# Editing a minibinder against a bacterial substrate-binding protein

The target is the branched-chain amino acid ABC transporter substrate-binding protein from Bacillales.

Target sequence: MGLEDSNSIDAIGVHREQNCVTLALIDSEGWENEKQHLIMLQEKLNSYLNFILSGEIYSSYPDAKGKNVEINIYFKYDFPEKCKIFLGNVEELMTTEGITLSHRVG

Starting binder sequence: QMTLEEAEEELRRFLFQADEELKKLKGKSRLVIFSGPYFDFVFLVGNGPDENGKGLRVSKLKDDKDTPHAKLREIGEELLN

Here is the predicted structure of the unmutated complex.
Amino acid sequence: MGLEDSNSIDAIGVHREQNCVTLALIDSEGWENEKQHLIMLQEKLNSYLNFILSGEIYSSYPDAKGKNVEINIYFKYDFPEKCKIFLGNVEELMTTEGITLSHRVG
Amino acid sequence: QMTLEEAEEELRRFLFQADEELKKLKGKSRLVIFSGPYFDFVFLVGNGPDENGKGLRVSKLKDDKDTPHAKLREIGEELLN
Repeated sequence: MGLEDSNSIDAIGVHREQNCVTLALIDSEGWENEKQHLIMLQEKLNSYLNFILSGEIYSSYPDAKGKNVEINIYFKYDFPEKCKIFLGNVEELMTTEGITLSHRVG
Repeated sequence: QMTLEEAEEELRRFLFQADEELKKLKGKSRLVIFSGPYFDFVFLVGNGPDENGKGLRVSKLKDDKDTPHAKLREIGEELLN
């Protein structure tokens, strides 16, 4: 779990009333080294993207079949401007693949 | 009755607590289910493999050109240069 474990999905959830499956990504790291932080975040998001687009999500979690896919990043700390730009560009990419990217801070 | 907003906040607190406990644990993993009126979440607590066959591990990290993975890396690289 966490950014240091880039090959893991931190959590996966299904909603009772919404036709949605959510992959949670936990980012509890500080931003003292922005470059290294963004590298780790990008690599973990790539693992999430591969999990979805390879179909591994559906073989591992059949309840995800036929649902809209969401990635939700849970940031412990506020992020810098470079991360805001990164998230905006990644959200646009994810949308073209039919994936909703959202985040929360706090 | 718990609202959706309250359930999401409880999930958020649970996820951060689980992440913090994982940093203290060595060589142990546990599949945990967070269940409530609005959603069910599954996550792994610990650093060991999932022995029950349900993986939260990603098995394919191949980077091919013209893939969404390559585009994601390009986004990261452009911001770091």

Every complex described here is a computed model, and every binding outcome is a prediction drawn from such models.

## Round 1

What happens when the starting binder, the first template, takes Val42 to Ala and Leu72 to Trp?

The pair is expected to reduce affinity and is dropped. Val42, in the second strand, pairs its backbone with target Ile12, while Leu72, in the second helix, nestles among target Gln42, Leu45, Asn46, Phe86 and Val90. Tryptophan may be too bulky there, but the variant cannot be placed reliably, and neither edit is tested alone.

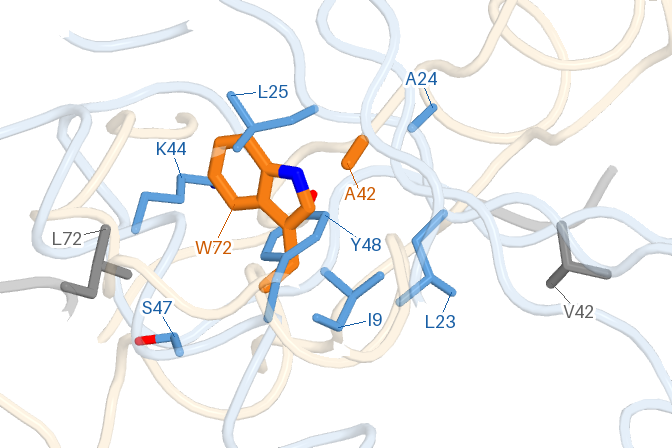
Leu72 to Trp and Val42 to Ala overlaid on the template's pose near target Ile9, Lys44 and Tyr48, with old side chains gray, new ones orange and target residues blue. In every panel, a dashed line is a polar contact in that particular model; the text goes by what most predictions agree on, which may be fewer bonds.

## Round 2

How does Lys60 to Tyr, in a binder loop, affect binding?

Predicted affinity is about the same, so the template stays. The lysine only grazes target Asn50, whereas the tyrosine rests against target Ser54. A ring lying on a small polar residue probably buries too little to matter.

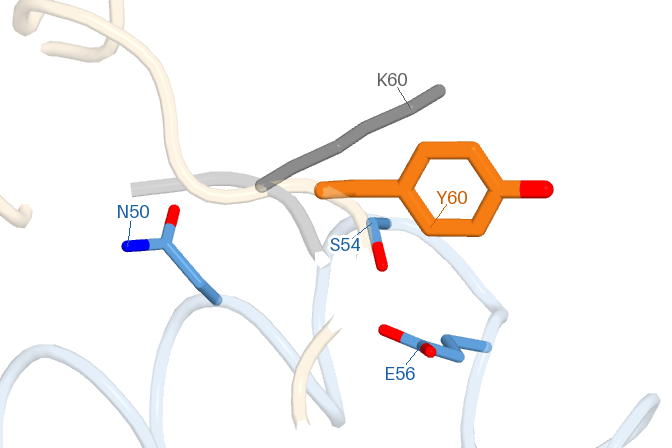
Lys60 to Tyr, with target Asn50, Ser54 and Glu56.

## Round 3

What follows from Val42 to Ile in the binder's second strand?

No appreciable change in affinity is expected, and valine remains. Isoleucine preserves the backbone hydrogen bond to target Ile12 and reaches target Tyr61, while binder Arg57 loses contact with target Ser8. Both side chains are branched and suit a strand, which may make them interchangeable.

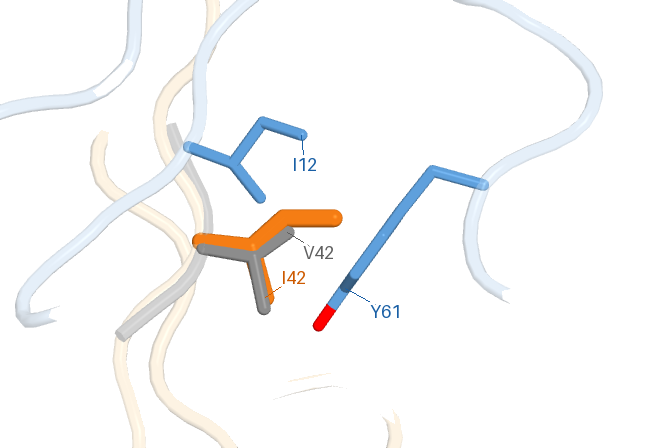
Val42 to Ile, with target Ile12 and Tyr61.

## Round 4

How does the binder respond to Pro68 to Ala in its second helix?

Modelled affinity holds level, and the edit is set aside. Proline touches target Leu49, Leu53 and Glu97, of which alanine retains only Glu97. The ring's contacts with the two leucines apparently contribute little.

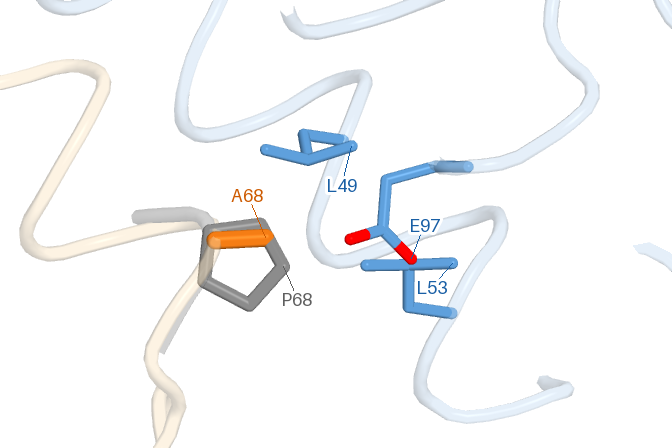
Pro68 to Ala, with target Leu49, Leu53 and Glu97.

## Round 5

What comes of combining Leu15 to Gln and Phe39 to Leu in the binder?

The result is a predicted loss, and the template stands. Leu15, in the first helix, lies against target Ile26 and Tyr74; Phe39, in the second strand, meets target His15. The variant has no dependable modelled placement. A polar amide on a hydrophobic patch could be costly, as could removing an aromatic partner for the histidine.

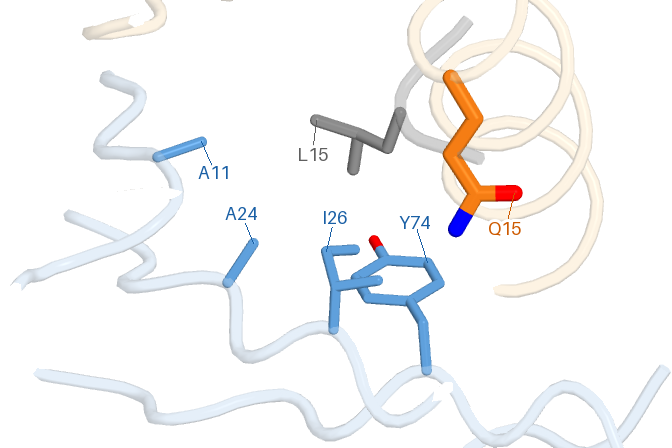
Leu15 to Gln overlaid on the template's pose, with target Ala11, Ala24, Ile26 and Tyr74.

## Round 6

What does Phe43 to Val do in the binder's second strand?

It is expected to enhance affinity greatly, and this variant becomes the template. Phenylalanine contacts target Met1 and Ala11, and valine keeps only Ala11. Two backbone hydrogen bonds appear nearby, however, joining binder Leu44 to target Asp10 and binder Gly46 to target Met1. The smaller side chain plausibly lets the chains approach and extend their pairing, outweighing the packing lost.

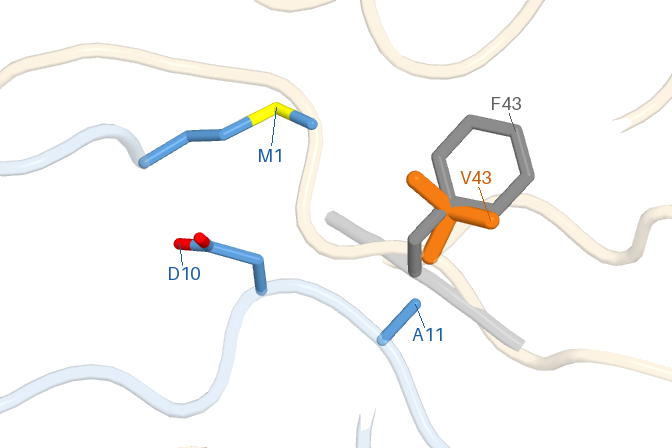
Phe43 to Val, with target Met1, Asp10 and Ala11.

## Round 7

Where does Leu72 to Ile leave the binder?

Predicted affinity hardly moves, so leucine stays. Both isomers contact target Gln42 and Asn46, but isoleucine exchanges target Leu45 and Leu93 for Leu49, Phe86 and Val90. This site between target helices seems to accept either shape of medium-sized hydrophobic side chain.

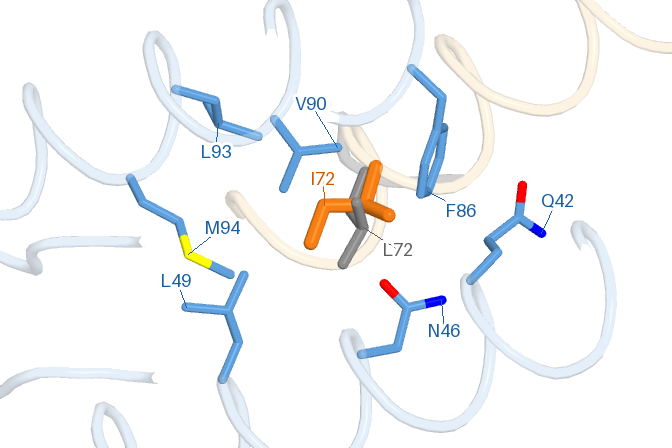
Leu72 to Ile, with target Gln42, Asn46, Leu49, Phe86, Val90 and Leu93.

## Round 8

What is the effect of the binder edits Leu56 to Phe and Arg73 to Ile?

Together they are predicted to be neutral, and neither is kept. At loop position 56, phenylalanine reproduces leucine's backbone bond to target Ile9 and its packing against target Ile9 and Ile12. In the second helix, residue 73 only skims target Gln42 and Asn46 in either form.

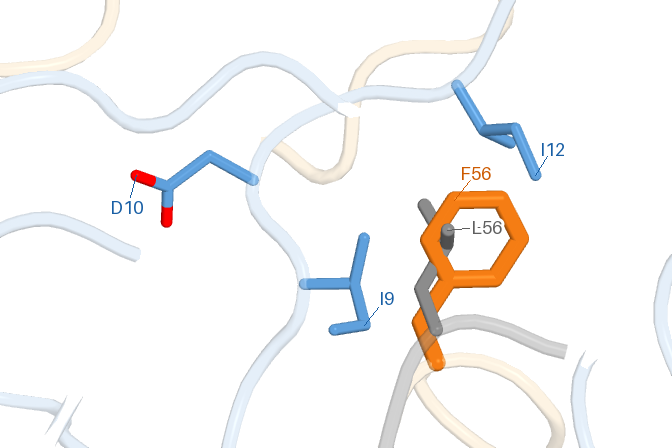
Leu56 to Phe, with target Ile9, Asp10 and Ile12.

## Round 9

How does Leu61 to Pro, in a binder loop, fare?

It brings a predicted gain and enters the template. Leucine touches target Asn50, while proline touches both Asn50 and Asn46. Binder His69 also gains a hydrogen bond to target Asn46, and binder Arg73 settles against target Gln42. Proline restricts the backbone, so it may hold the loop in a shape that fits this target helix.

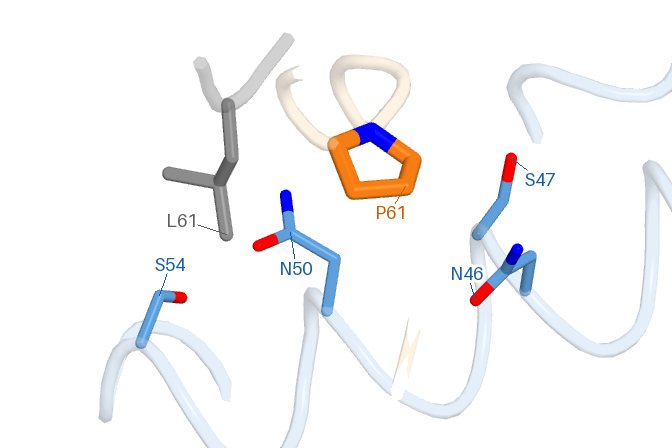
Leu61 to Pro, with target Asn46, Ser47, Asn50 and Ser54.

## Round 10

What results from Gly36 to Asn, in the loop before the binder's second strand?

Expected affinity is essentially unchanged, and glycine is retained. Either residue bonds to target Arg16 through its backbone, which may explain the indifference. Added contacts from binder Leu4 to target His15 and binder Ser35 to target Arg16 bring no evident benefit.

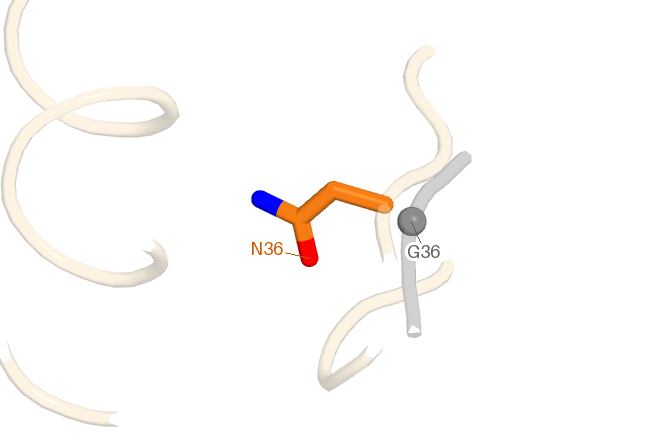
Gly36 to Asn, with no target residue near enough to draw.

## Round 11

What if the binder takes Asp40 to Gln along with Arg73 to Ser?

The combination is expected to reduce affinity and is discarded. Glutamine maintains the strand's backbone bond to target Val14 but, being uncharged, forfeits the salt bridge to target Arg16. Serine replaces arginine's packing against target Gln42 with a hydrogen bond to target Asn46, while binder His69 loses one to that residue. The missing salt bridge is a plausible cause, though the edits are not separated.

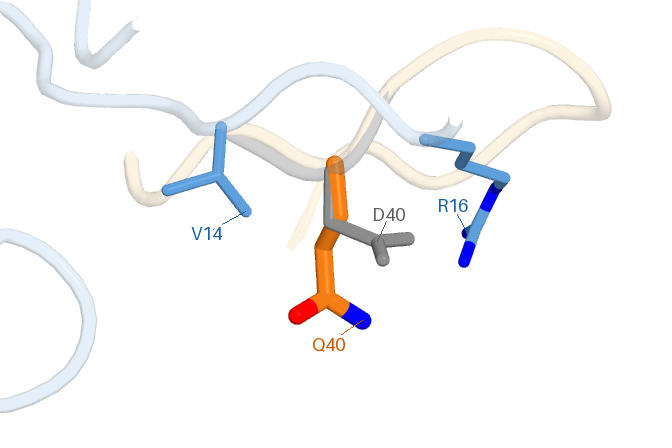
Asp40 to Gln, with target Val14 and Arg16.

## Round 12

How does a binder with Leu72 to His compare with the template?

It shows a predicted loss, so leucine remains. Histidine meets the same target residues, Gln42, Leu45, Asn46 and Val90, and adds a backbone bond to Gln42, but binder His69 loses its hydrogen bonds to target Asn46. A polar ring probably suits this partly hydrophobic site poorly, even with the same neighbors.

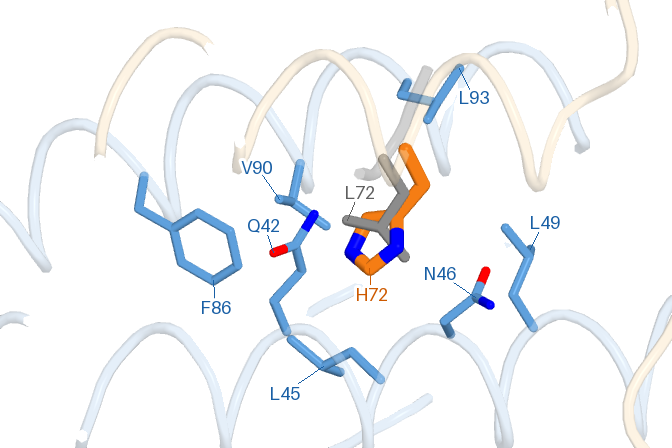
Leu72 to His, with target Gln42, Leu45, Asn46 and Val90.

## Round 13

What does Tyr38 to Trp, in a binder loop, mean for affinity?

The prediction is much the same, and the template is unaltered. Both residues pair their backbones with target Arg16, and tryptophan also leans on target Glu17. That charged neighbor likely offers a larger ring little reward.

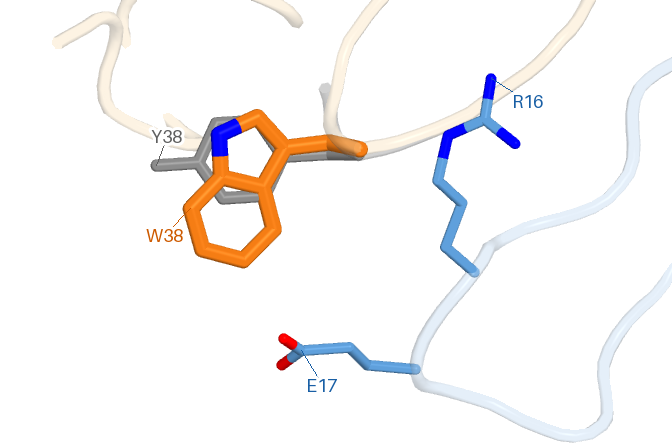
Tyr38 to Trp, with target Arg16 and Glu17.

## Round 14

What happens with Leu72 to Ala and Arg73 to Leu, side by side in the binder's second helix?

A large predicted loss follows, and both are dropped. Leu72 fits against target Gln42, Leu45, Asn46 and Val90, whereas alanine scarcely reaches the target. Leu73 preserves arginine's contact with target Gln42 and adds a backbone bond to it. An underfilled site at 72 is the likelier explanation, although the alanine edit is never tested alone.

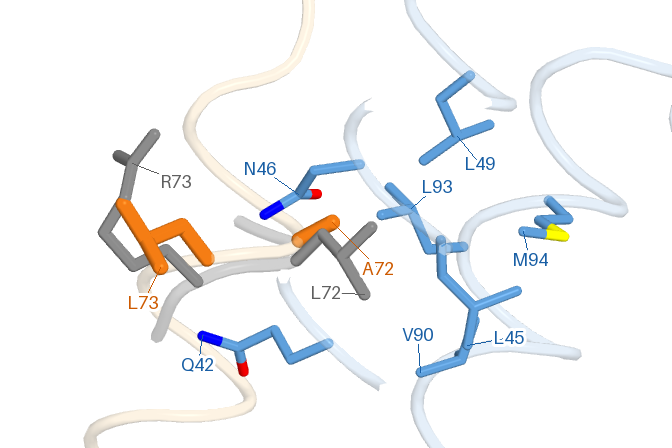
Leu72 to Ala and Arg73 to Leu, with target Gln42, Leu45, Asn46, Leu49, Val90 and Leu93.

## Round 15

How do Leu22 to Ser, in the binder's first helix, and Lys62 to Pro, in a loop, act together?

They are expected to enhance affinity, and both join the template. Neither old residue has a steady target contact; serine merely brushes target Met1, and proline target Asn50. Elsewhere, binder Lys23 trades a hydrogen bond to target Met1 for one to Ser28 and a salt bridge to Glu29. Binder Val43 reaches target Met1, while binder Glu20 leaves target Ser28 and Lys76. The benefit may be indirect, through a shifted helix or stiffer loop, and cannot be assigned to either edit.

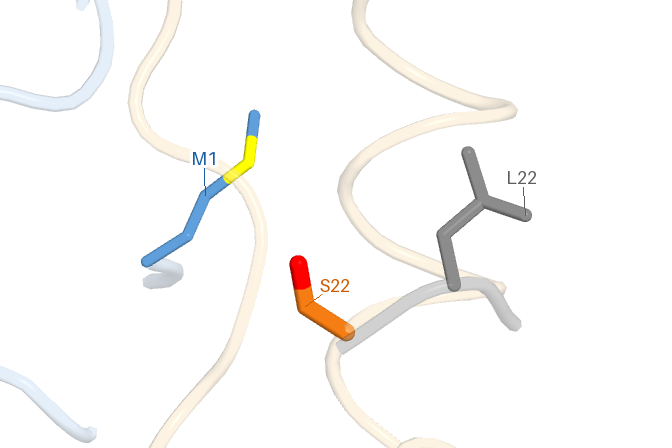
Leu22 to Ser, with target Met1.

## Round 16

What comes of Val43 to Leu in the binder's second strand?

Neither a gain nor a loss is predicted, and valine stays. Both residues contact target Met1 and Ala11. Taken with round 6, this suggests room for a modest aliphatic side chain, with phenylalanine's ring harder to accommodate.

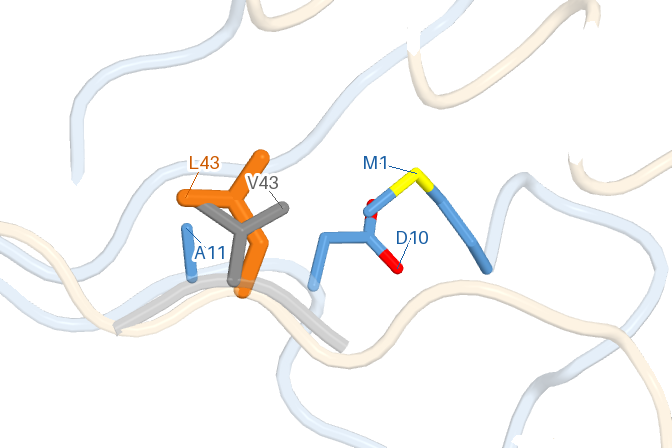
Val43 to Leu, with target Met1, Asp10 and Ala11.

## Round 17

How does Phe41 to Tyr, in the same strand, turn out?

Computed affinity is comparable, and the edit is not carried forward. The ring still covers target Ala11, Ile12 and Gly13, but gives up Thr22 for packing and a hydrogen bond with His15. The shared aromatic surface may matter more than the hydroxyl.

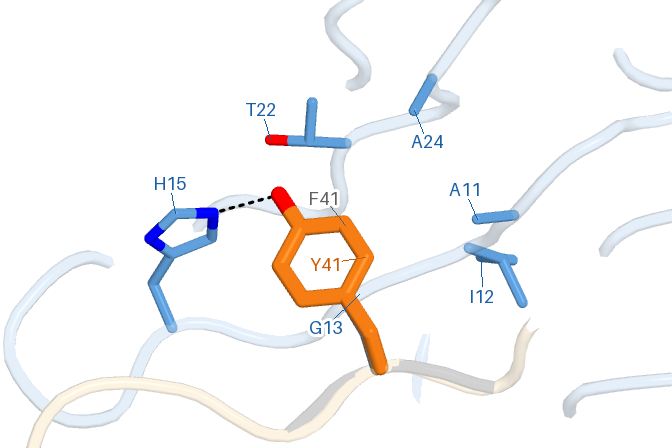
Phe41 to Tyr, with target Ala11, Ile12, Gly13, His15 and Thr22.

## Round 18

What does Leu80 to Tyr do at the end of the binder's second helix?

It leaves predicted affinity about level, so the template keeps leucine. Tyrosine retains packing with target Lys35 and Ile39 and adds Leu38, but lacks the backbone bond to Lys35. These small changes may offset each other.

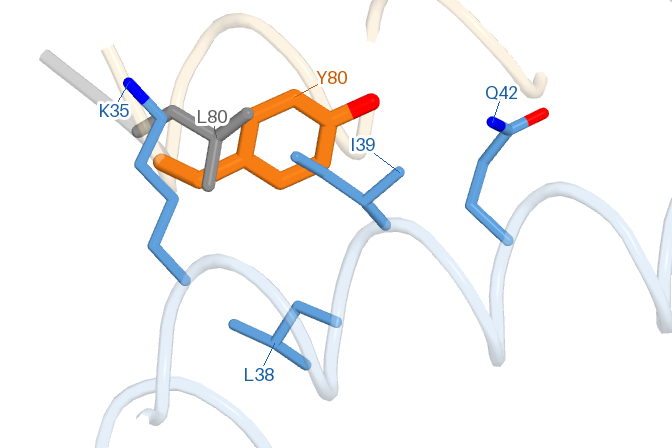
Leu80 to Tyr, with target Lys35, Leu38, Ile39 and Gln42.

## Round 19

What follows from Asp19 to Ser in the binder's first helix?

Little change in affinity is expected, and aspartate remains. Serine loses contact with target Ile26 but keeps the hydrogen bond to target Ser28, suggesting that a small polar group suffices without a charge.

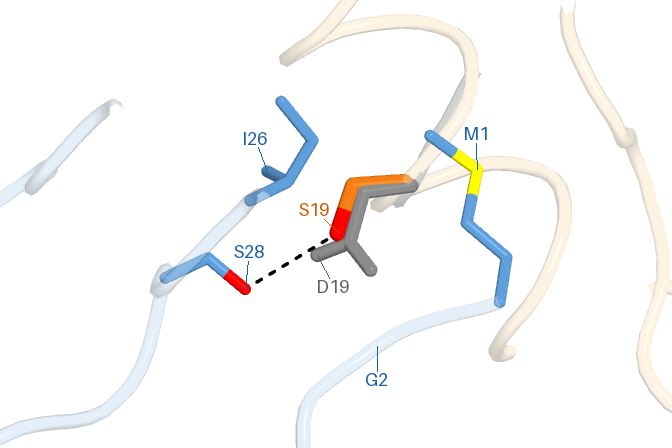
Asp19 to Ser, with target Met1, Ile26 and Ser28.

## The best design and what the target wants

The best design is the template from round 15, carrying Leu22 to Ser, Phe43 to Val, Leu61 to Pro and Lys62 to Pro. It shows a large predicted gain over the start, and its interface is modelled with confidence.

Final binder sequence: QMTLEEAEEELRRFLFQADEESKKLKGKSRLVIFSGPYFDFVVLVGNGPDENGKGLRVSKPPDDKDTPHAKLREIGEELLN

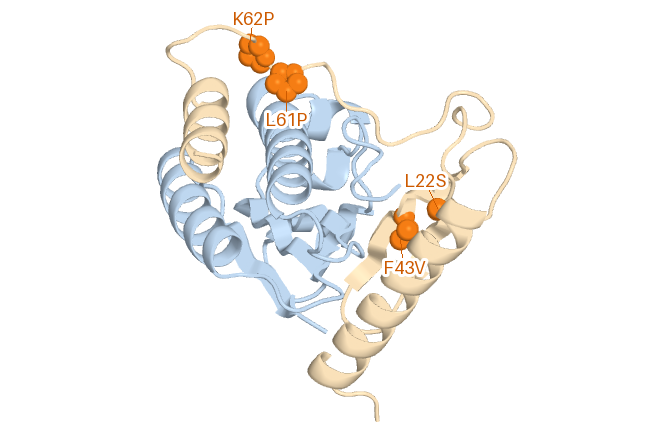
The whole final complex, with the target pale blue, the binder pale orange and side chains that differ from the start as orange spheres.

The predictions favor a binder strand, positions 40 to 44, that pairs with target Asp10 to Val14. It is suited by Phe or Tyr at 41, Val or Ile at 42, and Val or Leu rather than Phe at 43. Paired edits tentatively support keeping binder Asp40 opposite target Arg16, and hydrophobic binder Leu15 against target Ile26 and Tyr74.

Against the target's helices, the models favor Leu or Ile at binder position 72, with binder His69, Ile75 and Leu79 supplying further packing. Histidine at 72 is disfavored, as probably are Ala and Trp, each seen only alongside another edit. Proline is favored at binder position 61, as is Pro62 together with Ser22. Larger aromatic side chains at binder positions 38, 56, 60 and 80 offer no predicted advantage.